# Side-chain edits in a minibinder against a Lotus japonicus B3 domain protein

The target is the B3 domain-containing protein At2g24670-like, from Lotus japonicus.

Target sequence: MTKNTQTQRVTRKRPRIPIQEMVLDDEEDEAVLTKPAKKKSRKKIASENVQDLPVEIRNRIAELNGTNTQFLMSKKLYNTDVNANNNRLSLPENSIKYEFLNEAEKECTREGVGLDVTVLDPCLREHPLVLKKWKMKSVFVYNLIKNWNKVASENKFKKDHELQIWSFKVNTKLYFVLNKV

Starting binder sequence: SKEELRRMIAALDAEIGELDRQQSVLAEIIKNAKKNGSLTQDQIMELIHELLAKDDRQTAAEAEADALDAELAQ

Folding the sequences together gives this model.
């Protein structure tokens, strides 16, 4: 006779957000993003200068009174980024060149609620998404969640499509804009 | 049938356990490669992609198992 012991299912509800990691895993060099001490000699095709953004995107940012526009990464979409079952775009920290979050925002990305953000898709439509930092064992990856499937479907994103991802601020809110190349 | 549900749940739990083990191995490889400088940035990113894929599958498998548990409880 076995009482229903749901405790045997505890291992199935692992958090995708580091719940108790307030001491921060940063004791390892997770701050590598701020150490571009060695410039790679490889040629970079992706544009990193704001003036290289298409004029339509620059105009839209200006209309929004956006500030602090900066290039974050070029992302070649994984098949897992366009799988509707996942509903997320992964943003591995290793690919992000510049610090784009203040301390309060970092805290929000690690908490259960996540950081509310706005994403402008390639057609400059605004989408509300959530930015979360996922802990996968000892590895951390940022993800855009909650509404990514709608963005991907409306823009017909597929594996191997390449996005240039830029961030900026409107008042205190974090925005991203996706430039499909 | 309830017996069929139990078999499906057991299969999912076994898959979840194997995925968890594989993710622990991948995460350790990534951590050591970062410390040792033994892999290129591109190689590390490919390992991170594999880890993401397994994490995605484990999340889905957990949700499937939870749904089947709820079905079994009815």
């Amino acid at each position: 006779m076995t009482k229903n012991t749901q405790t045997q299912r505890v291992t199935r509800k692992r958090p995708r957000i580091p719940i108790q990691e307030m001491v921060l895993d940063d004791e390892e060099d997770e701050a590598v993003l701020t150490k571009p001490a060695k410039k790679k000699s490889r040629k970079k095709i992706a544009s990193e200068n704001v003036q290289d953004l298409p004029v339509e995107i620059r105009n839209r940012i200006a209309e929004l009174n956006g500030t602090n526009t900066q290039f974050l990464m070029s992302k070649k979409l994984y098949n897992t980024d366009v799988n509707a079952n996942n509903n997320r775009l992964s943003l591995p920290e290793n690919s992000i060149k510049y610090e784009f979050l203040n301390e309060a925002e970092k805290e929000c990305t690690r908490e259960g609620v996540g950081l509310d953000v706005t994403v402008l898709d390639p057609c400059l439509r605004e989408h509300p998404l959530v930015l979360k930092k996922w802990k996968m064992k000892s590895v951390f990856v940022y993800n855009l969640i909650k509404n990514w499937n709608k963005v991907a479907s409306e823009n017909k994103f597929k594996k191997d499509h390449e996005l240039q991802i830029w961030s900026f601020k409107v008042n205190t809110k974090l925005y991203f804009v996706l430039n499909k190349v | 049938s309830k017996e069929e549900l139990r078999r499906m749940i057991a299969a999912l739990d076994a898959e979840i356990g194997e995925l968890d083990r594989q993710q622990s191995v991948l995460a350790e490889i990534i951590k050591n490669a970062k410390k040792n400088g033994s892999l290129t940035q591109d190689q590390i990113m490919e390992l991170i992609h594999e880890l993401l894929a397994k994490d995605d599958r484990q999340t889905a498998a957990e949700a499937e198992a939870d749904a089947l548990d709820a079905e079994l409880a009815q």

All structures and changes in binding described here come from computation, and none has been measured.

(1) The first variant combines Leu51→Phe, Leu52→Glu and Asp56→Leu, and is predicted to bind far worse than the starting design, which remains the baseline. In the binder's second helix, Leu51 lies against target Met136 and Val139, and Leu52 against target Ser90, Met136 and Val141. Asp56 forms salt bridges with target Arg16 and Arg88 and a hydrogen bond with target Asn86. The variant cannot be placed reliably. It puts a charge on a largely nonpolar patch and a hydrocarbon among arginines, both plausible liabilities, though the edits cannot be judged separately.

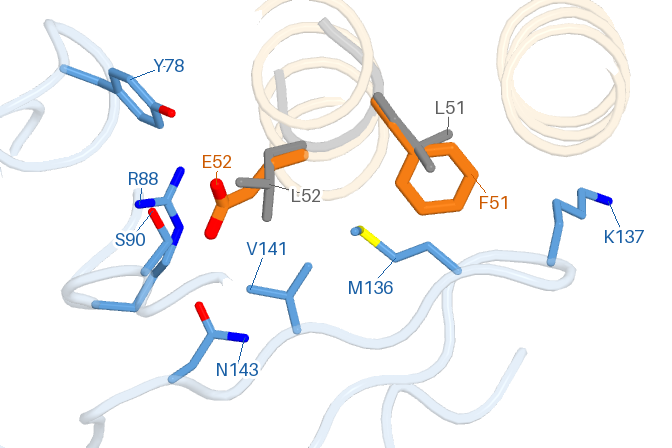
Leu52→Glu and Leu51→Phe, overlaid on the earlier pose near target Ser90, Met136 and Val141, with old side chains gray, new ones orange and target residues blue. In every panel, a dashed line is a polar contact in that particular model; the text follows the consensus of the predictions, so the two can differ.

(2) Ile9→Phe, Ile30→Val and Met45→Leu together are expected to reduce affinity sharply. In the baseline, Ile30 of the first helix meets target Val139 and Met45 of the second meets target Pro92, while Ile9 has no lasting contact. The model finds no dependable arrangement for the new complex. Shorter side chains may fail to reach these partners, or phenylalanine may disturb the binder's own packing.

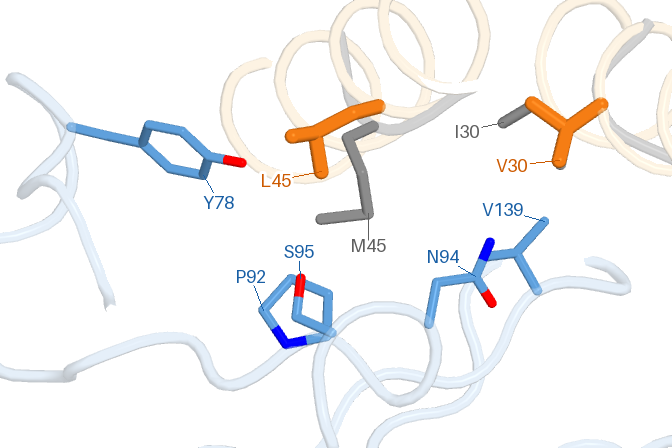
Met45→Leu and Ile30→Val, overlaid on the earlier pose beside target Pro92 and Val139.

(3) The single edit Ala27→Gly is predicted to weaken binding greatly. Ala27, in the first helix, rests against target Lys137, and with glycine the binder's position becomes uncertain. Glycine removes the methyl group and makes the backbone more flexible, so the cost may lie in lost packing, a less stable helix or both.

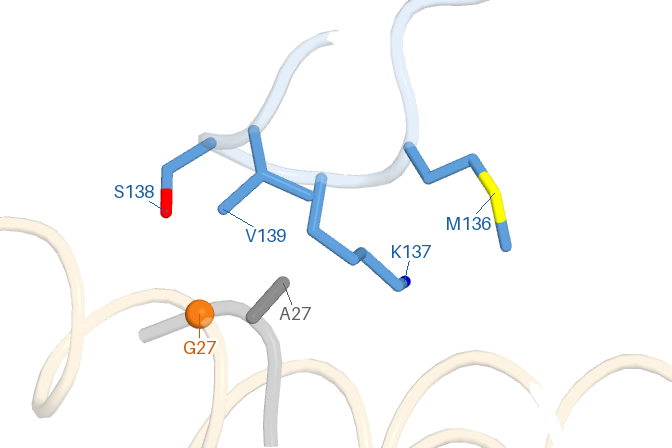
Ala27→Gly with target Met136, Lys137, Ser138 and Val139.

(4) With Asp42→Tyr, the design is far inferior by the score. Asp42 sits early in the second helix and has no persistent partner on the target, yet its replacement leaves no trustworthy model of the complex. The contacts do not explain this result.

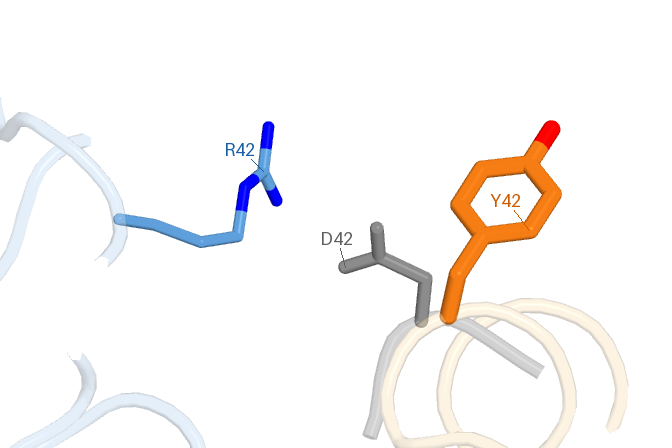
The binder's Asp42→Tyr, overlaid on the earlier pose with target Arg42.

(5) Asp13→Glu, Gln23→Glu and Thr40→Ser are together expected to enhance affinity, and this variant becomes the baseline. In the first helix, Glu13 preserves the salt bridge to target Arg12, and Glu23 lies along target Lys137 as the glutamine did. Loop position 40 stays out of steady contact, while the binder's Ser24 loses its hydrogen bond to target Lys137. Extra negative charge near that lysine may help, but no new salt bridge appears and no single edit can be credited.

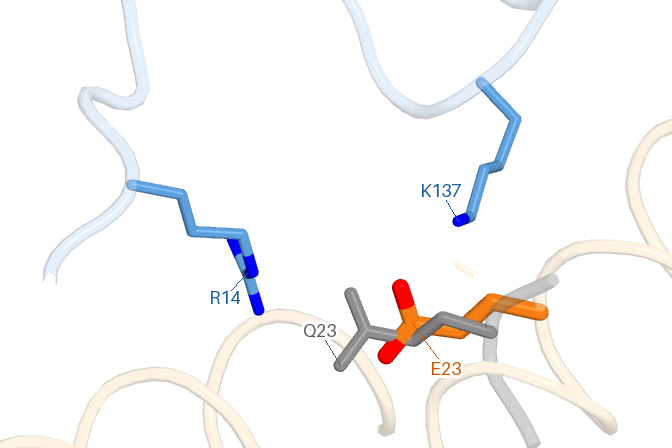
Gln23→Glu with target Arg14 and Lys137.

(6) Lys34→Met is predicted to strengthen binding and is carried forward. Both side chains, near the end of the first helix, only graze target Asn94, although the binder settles into a different position. The local contacts therefore explain little. One possibility is that removing a positive charge eases the approach to a surface rich in lysine and arginine.

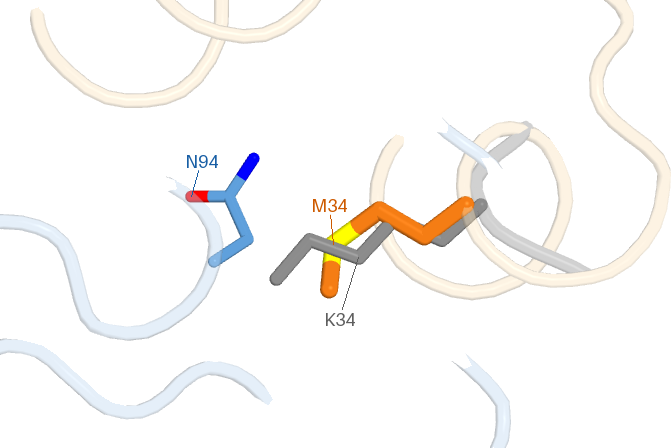
Lys34→Met beside target Asn94, with the earlier binder overlaid on the new pose.

(7) Ile48→Leu gives a variant that is predicted to bind worse, and isoleucine is retained. Either residue, in the second helix, sits against target Pro92, and the binder's Glu46 even gains a salt bridge to target Lys76 and a hydrogen bond to target Tyr78. These contacts do not account for the decline. Since the two side chains are isomers, the site may be sensitive to where the chain branches.

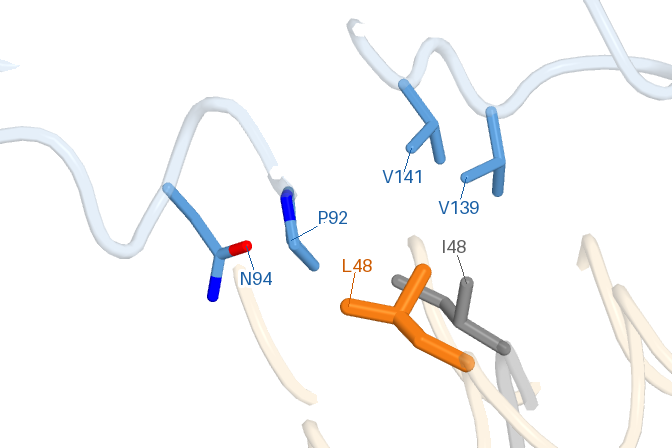
Ile48→Leu among target Pro92, Asn94, Val139 and Val141.

(8) The combination of Ser24→Asp, Glu64→Gln and Ala70→Glu is superior by the score, and all three edits enter the baseline. Where Ser24 of the first helix only brushed target Lys137, Asp24 lies against it and forms a salt bridge. Positions 64 and 70, late in the second helix, have no regular target contact before or after. As the binder moves, its Ile48 reaches target Val139, and its His49 exchanges a hydrogen bond to target Ser90 for one to target Thr80. The new ion pair is the most direct explanation, though Asp24 is not tested alone.

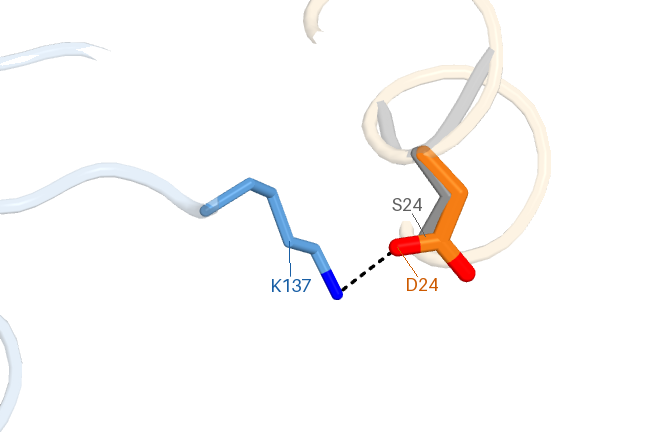
Ser24→Asp beside target Lys137, with the earlier binder overlaid on the new pose.

(9) Asp55→Glu is expected to reduce affinity and is not kept. In the current baseline, Asp55 of the second helix pairs with target Arg9 and Lys13, having paired with target Arg14 and Arg16 at the start. Glutamate keeps the contact with target Met136, but it pairs with target Arg14 instead and the binder is displaced. The charge is unchanged, which suggests that the shorter aspartate places its carboxylate more suitably.

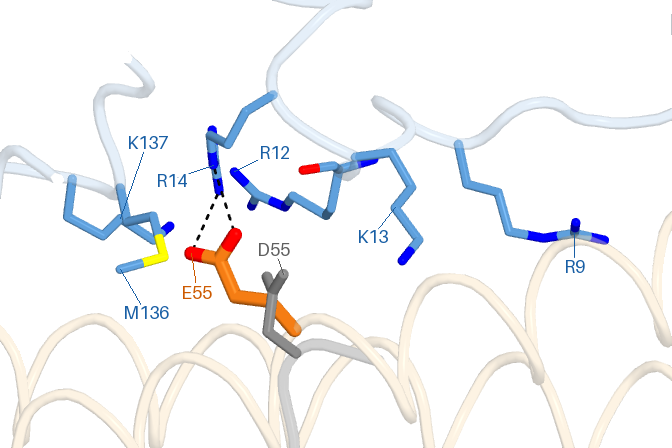
Asp55→Glu with target Arg9, Lys13, Arg14 and Met136.

(10) After Asp56→Gln, binding is predicted to weaken greatly. Glutamine retains the hydrogen bond to target Asn86 and packs against that residue and target Trp134, but a neutral amide cannot preserve the salt bridge to target Arg88. The binder repositions, losing the contacts of Ile48 with target Val139 and of His49 with target Thr80. His49 returns to target Ser90, and the binder's Glu23 and Asp55 engage target Arg14. These gains apparently do not make up for the missing carboxylate and the altered fit.

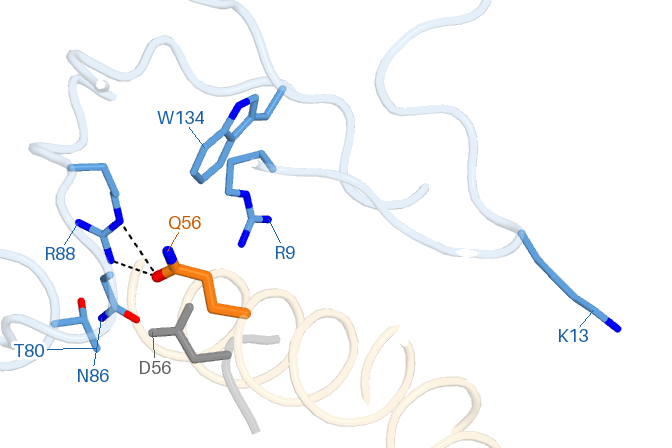
Asp56→Gln with target Asn86, Arg88 and Trp134.

(11) A variant carrying Glu23→Val, Gln41→Met and Leu52→Tyr is far inferior by the score. In the baseline, Glu23 flanks target Lys137, Gln41 has no stable contact, and Leu52 now nestles against target Trp134 and Met136. No reliable binding geometry emerges after the edits. Losing an acid beside the lysine and enlarging a closely packed leucine could each contribute.

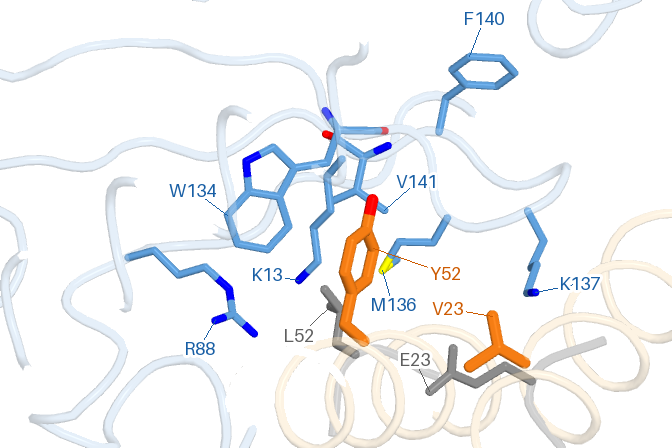
Leu52→Tyr and Glu23→Val, overlaid on the earlier pose near target Trp134, Met136 and Lys137.

(12) Met34→Tyr, Met45→Asp and Thr59→Asp are jointly predicted to make the design bind much worse. Tyr34 adds a hydrogen bond to target Asn94, against which Met34 has come to rest. Asp59, in the second helix, trades a faint contact with target Arg9 for a salt bridge to target Arg16. Asp45 gives up methionine's packing on target Tyr78 and Pro92 and, like the binder's Gln41, hydrogen-bonds to target Ser95 in a shifted complex. The lost nonpolar contact may outweigh these polar gains, since a carboxylate is a poor cover for aromatic and proline rings, but its effect is not isolated.

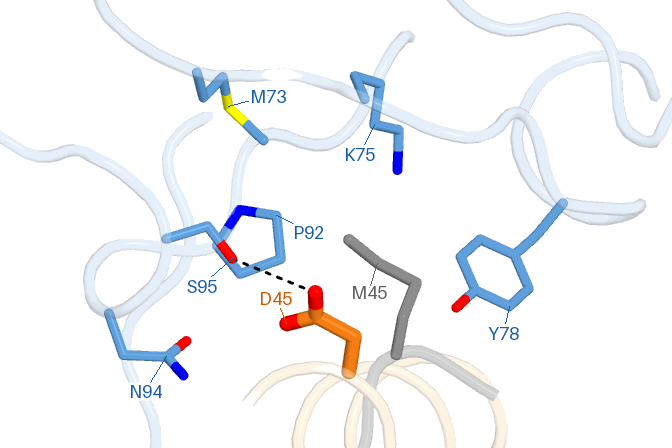
Met45→Asp with target Tyr78, Pro92 and Ser95.

(13) Introducing Met45→Trp, His49→Leu and Leu52→Trp is expected to reduce affinity severely, and the binder can no longer be located with confidence. These positions run along one face of the second helix. In the baseline, Met45 and His49 both touch target Tyr78, and His49 also hydrogen-bonds to target Lys75 and Thr80. Leucine cannot make those bonds, and the tryptophans may be too bulky for the spaces that Met45 and Leu52 fill.

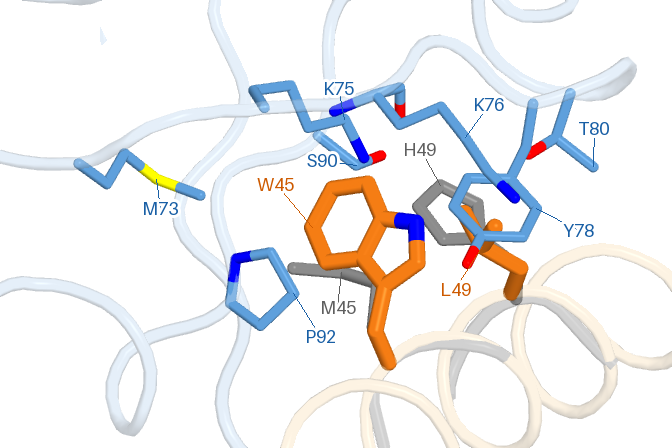
Met45→Trp and His49→Leu, overlaid on the earlier pose near target Lys75, Tyr78, Thr80 and Pro92.

(14) Met34→Ala, Glu46→Gly and Ala63→Thr leave predicted binding essentially unchanged, and the baseline stands. With the binder somewhat repositioned, Ala34 leaves target Asn94 and only skims target Val32. Gly46 retains just a trace of glutamate's contact with target Tyr78, and position 63 remains without a steady partner. Unless the effects cancel, the packing of Met34 and Glu46 is dispensable. This fits the idea that the earlier gain at position 34 came from removing lysine.

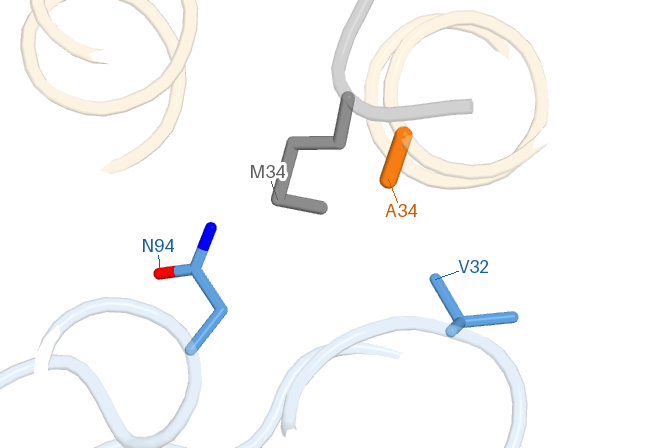
Met34→Ala with target Val32 and Asn94.

(15) Leu52→Tyr, now made alone, is predicted to weaken binding greatly. Tyrosine keeps leucine's partners, target Trp134 and Met136, extends to target Thr80, Arg88, Ser90 and Val141, and hydrogen-bonds to target Asn143. However, the binder shifts and its Ile48 parts from target Val139. The ring probably fits only at the expense of neighbouring packing, so a wider set of contacts need not mean a better interface. This edit could by itself account for the outcome of variant 11.

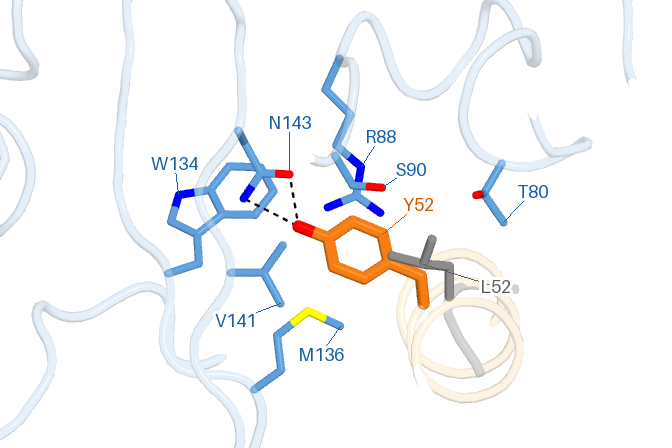
Leu52→Tyr among target Arg88, Ser90, Trp134, Met136, Val141 and Asn143.

(16) The set Asp56→Pro, Glu62→Leu and Ala63→Ile is predicted to bind far worse, with no well-defined placement on the target. Glu62 has only marginal contact with target Arg12 and Ala63 has no consistent partner, whereas Asp56 holds target Asn86 and Arg88. Proline removes that carboxylate and tends to break a helix, making it the likeliest cause among the three.

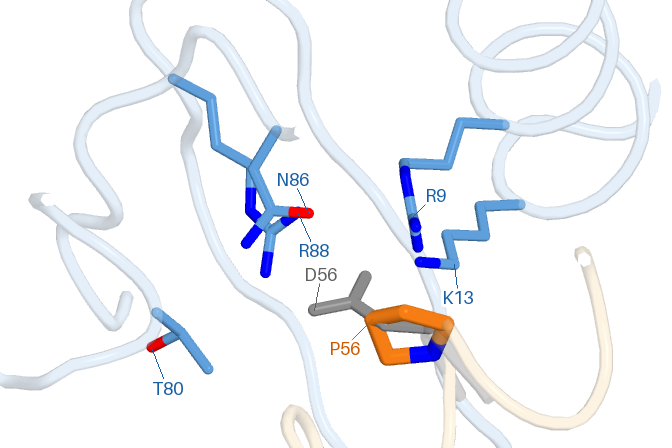
Asp56→Pro, overlaid on the earlier pose near target Asn86 and Arg88.

(17) With Ala27→Ser, Asp42→Gly and Ile44→Leu, the variant is inferior by the score and is set aside. Ser27 stays against target Lys137 and adds a backbone hydrogen bond with target Ser138. Positions 42 and 44 remain at the fringes of target Tyr78 and Asn94, respectively. In the altered pose, the binder's Glu46 pairs with target Lys76, and its Asp55 and Asp56 with target Arg16, but His49 loses its bond to target Thr80. That loss may matter, as may the modest helix-forming tendency of serine and the poor one of glycine.

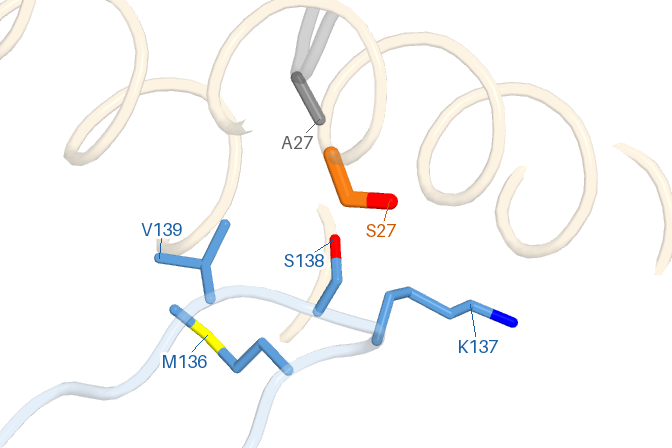
Ala27→Ser with target Lys137 and Ser138.

The best design overall is variant 8, which carries Asp13→Glu, Gln23→Glu, Ser24→Asp, Lys34→Met, Thr40→Ser, Glu64→Gln and Ala70→Glu. It is predicted to bind far better than the starting design, through a confidently modelled interface.

Final binder sequence: SKEELRRMIAALEAEIGELDRQEDVLAEIIKNAMKNGSLSQDQIMELIHELLAKDDRQTAAEAQADALDEELAQ

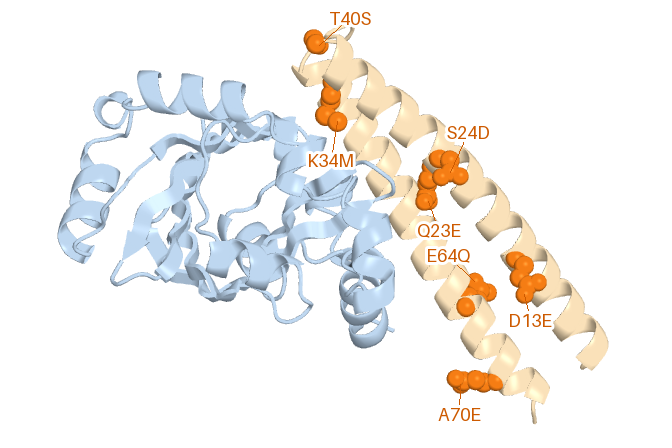
The final complex, with the target pale blue, the binder pale orange and the side chains that differ from the start shown as orange spheres.

For this target, the predictions favor a closely fitted nonpolar centre bordered by acidic side chains. The binder's Ile30, Met45, Ile48, Leu51 and Leu52 cover target Tyr78, Pro92, Trp134, Met136 and Val139, with His49 supplying hydrogen bonds to target Lys75 and Thr80. Single edits support isoleucine over leucine at position 48 and leucine over tyrosine at 52, while the evidence for the other central residues comes from combined edits.

At the borders, the predictions favor the binder's Asp20, Glu23 and Asp24 around target Lys137, with alanine beside them at 27. They also favor aspartate at 55, facing target Arg9 and Lys13, and at 56, facing target Asn86 and Arg88. Position 34 does better with methionine than with lysine and appears to tolerate alanine. The changes to avoid are aromatic bulk or charge in the nonpolar centre, a lengthened Asp55, a neutralised Asp56, glycine at 27, tyrosine at 42 and probably proline within the second helix.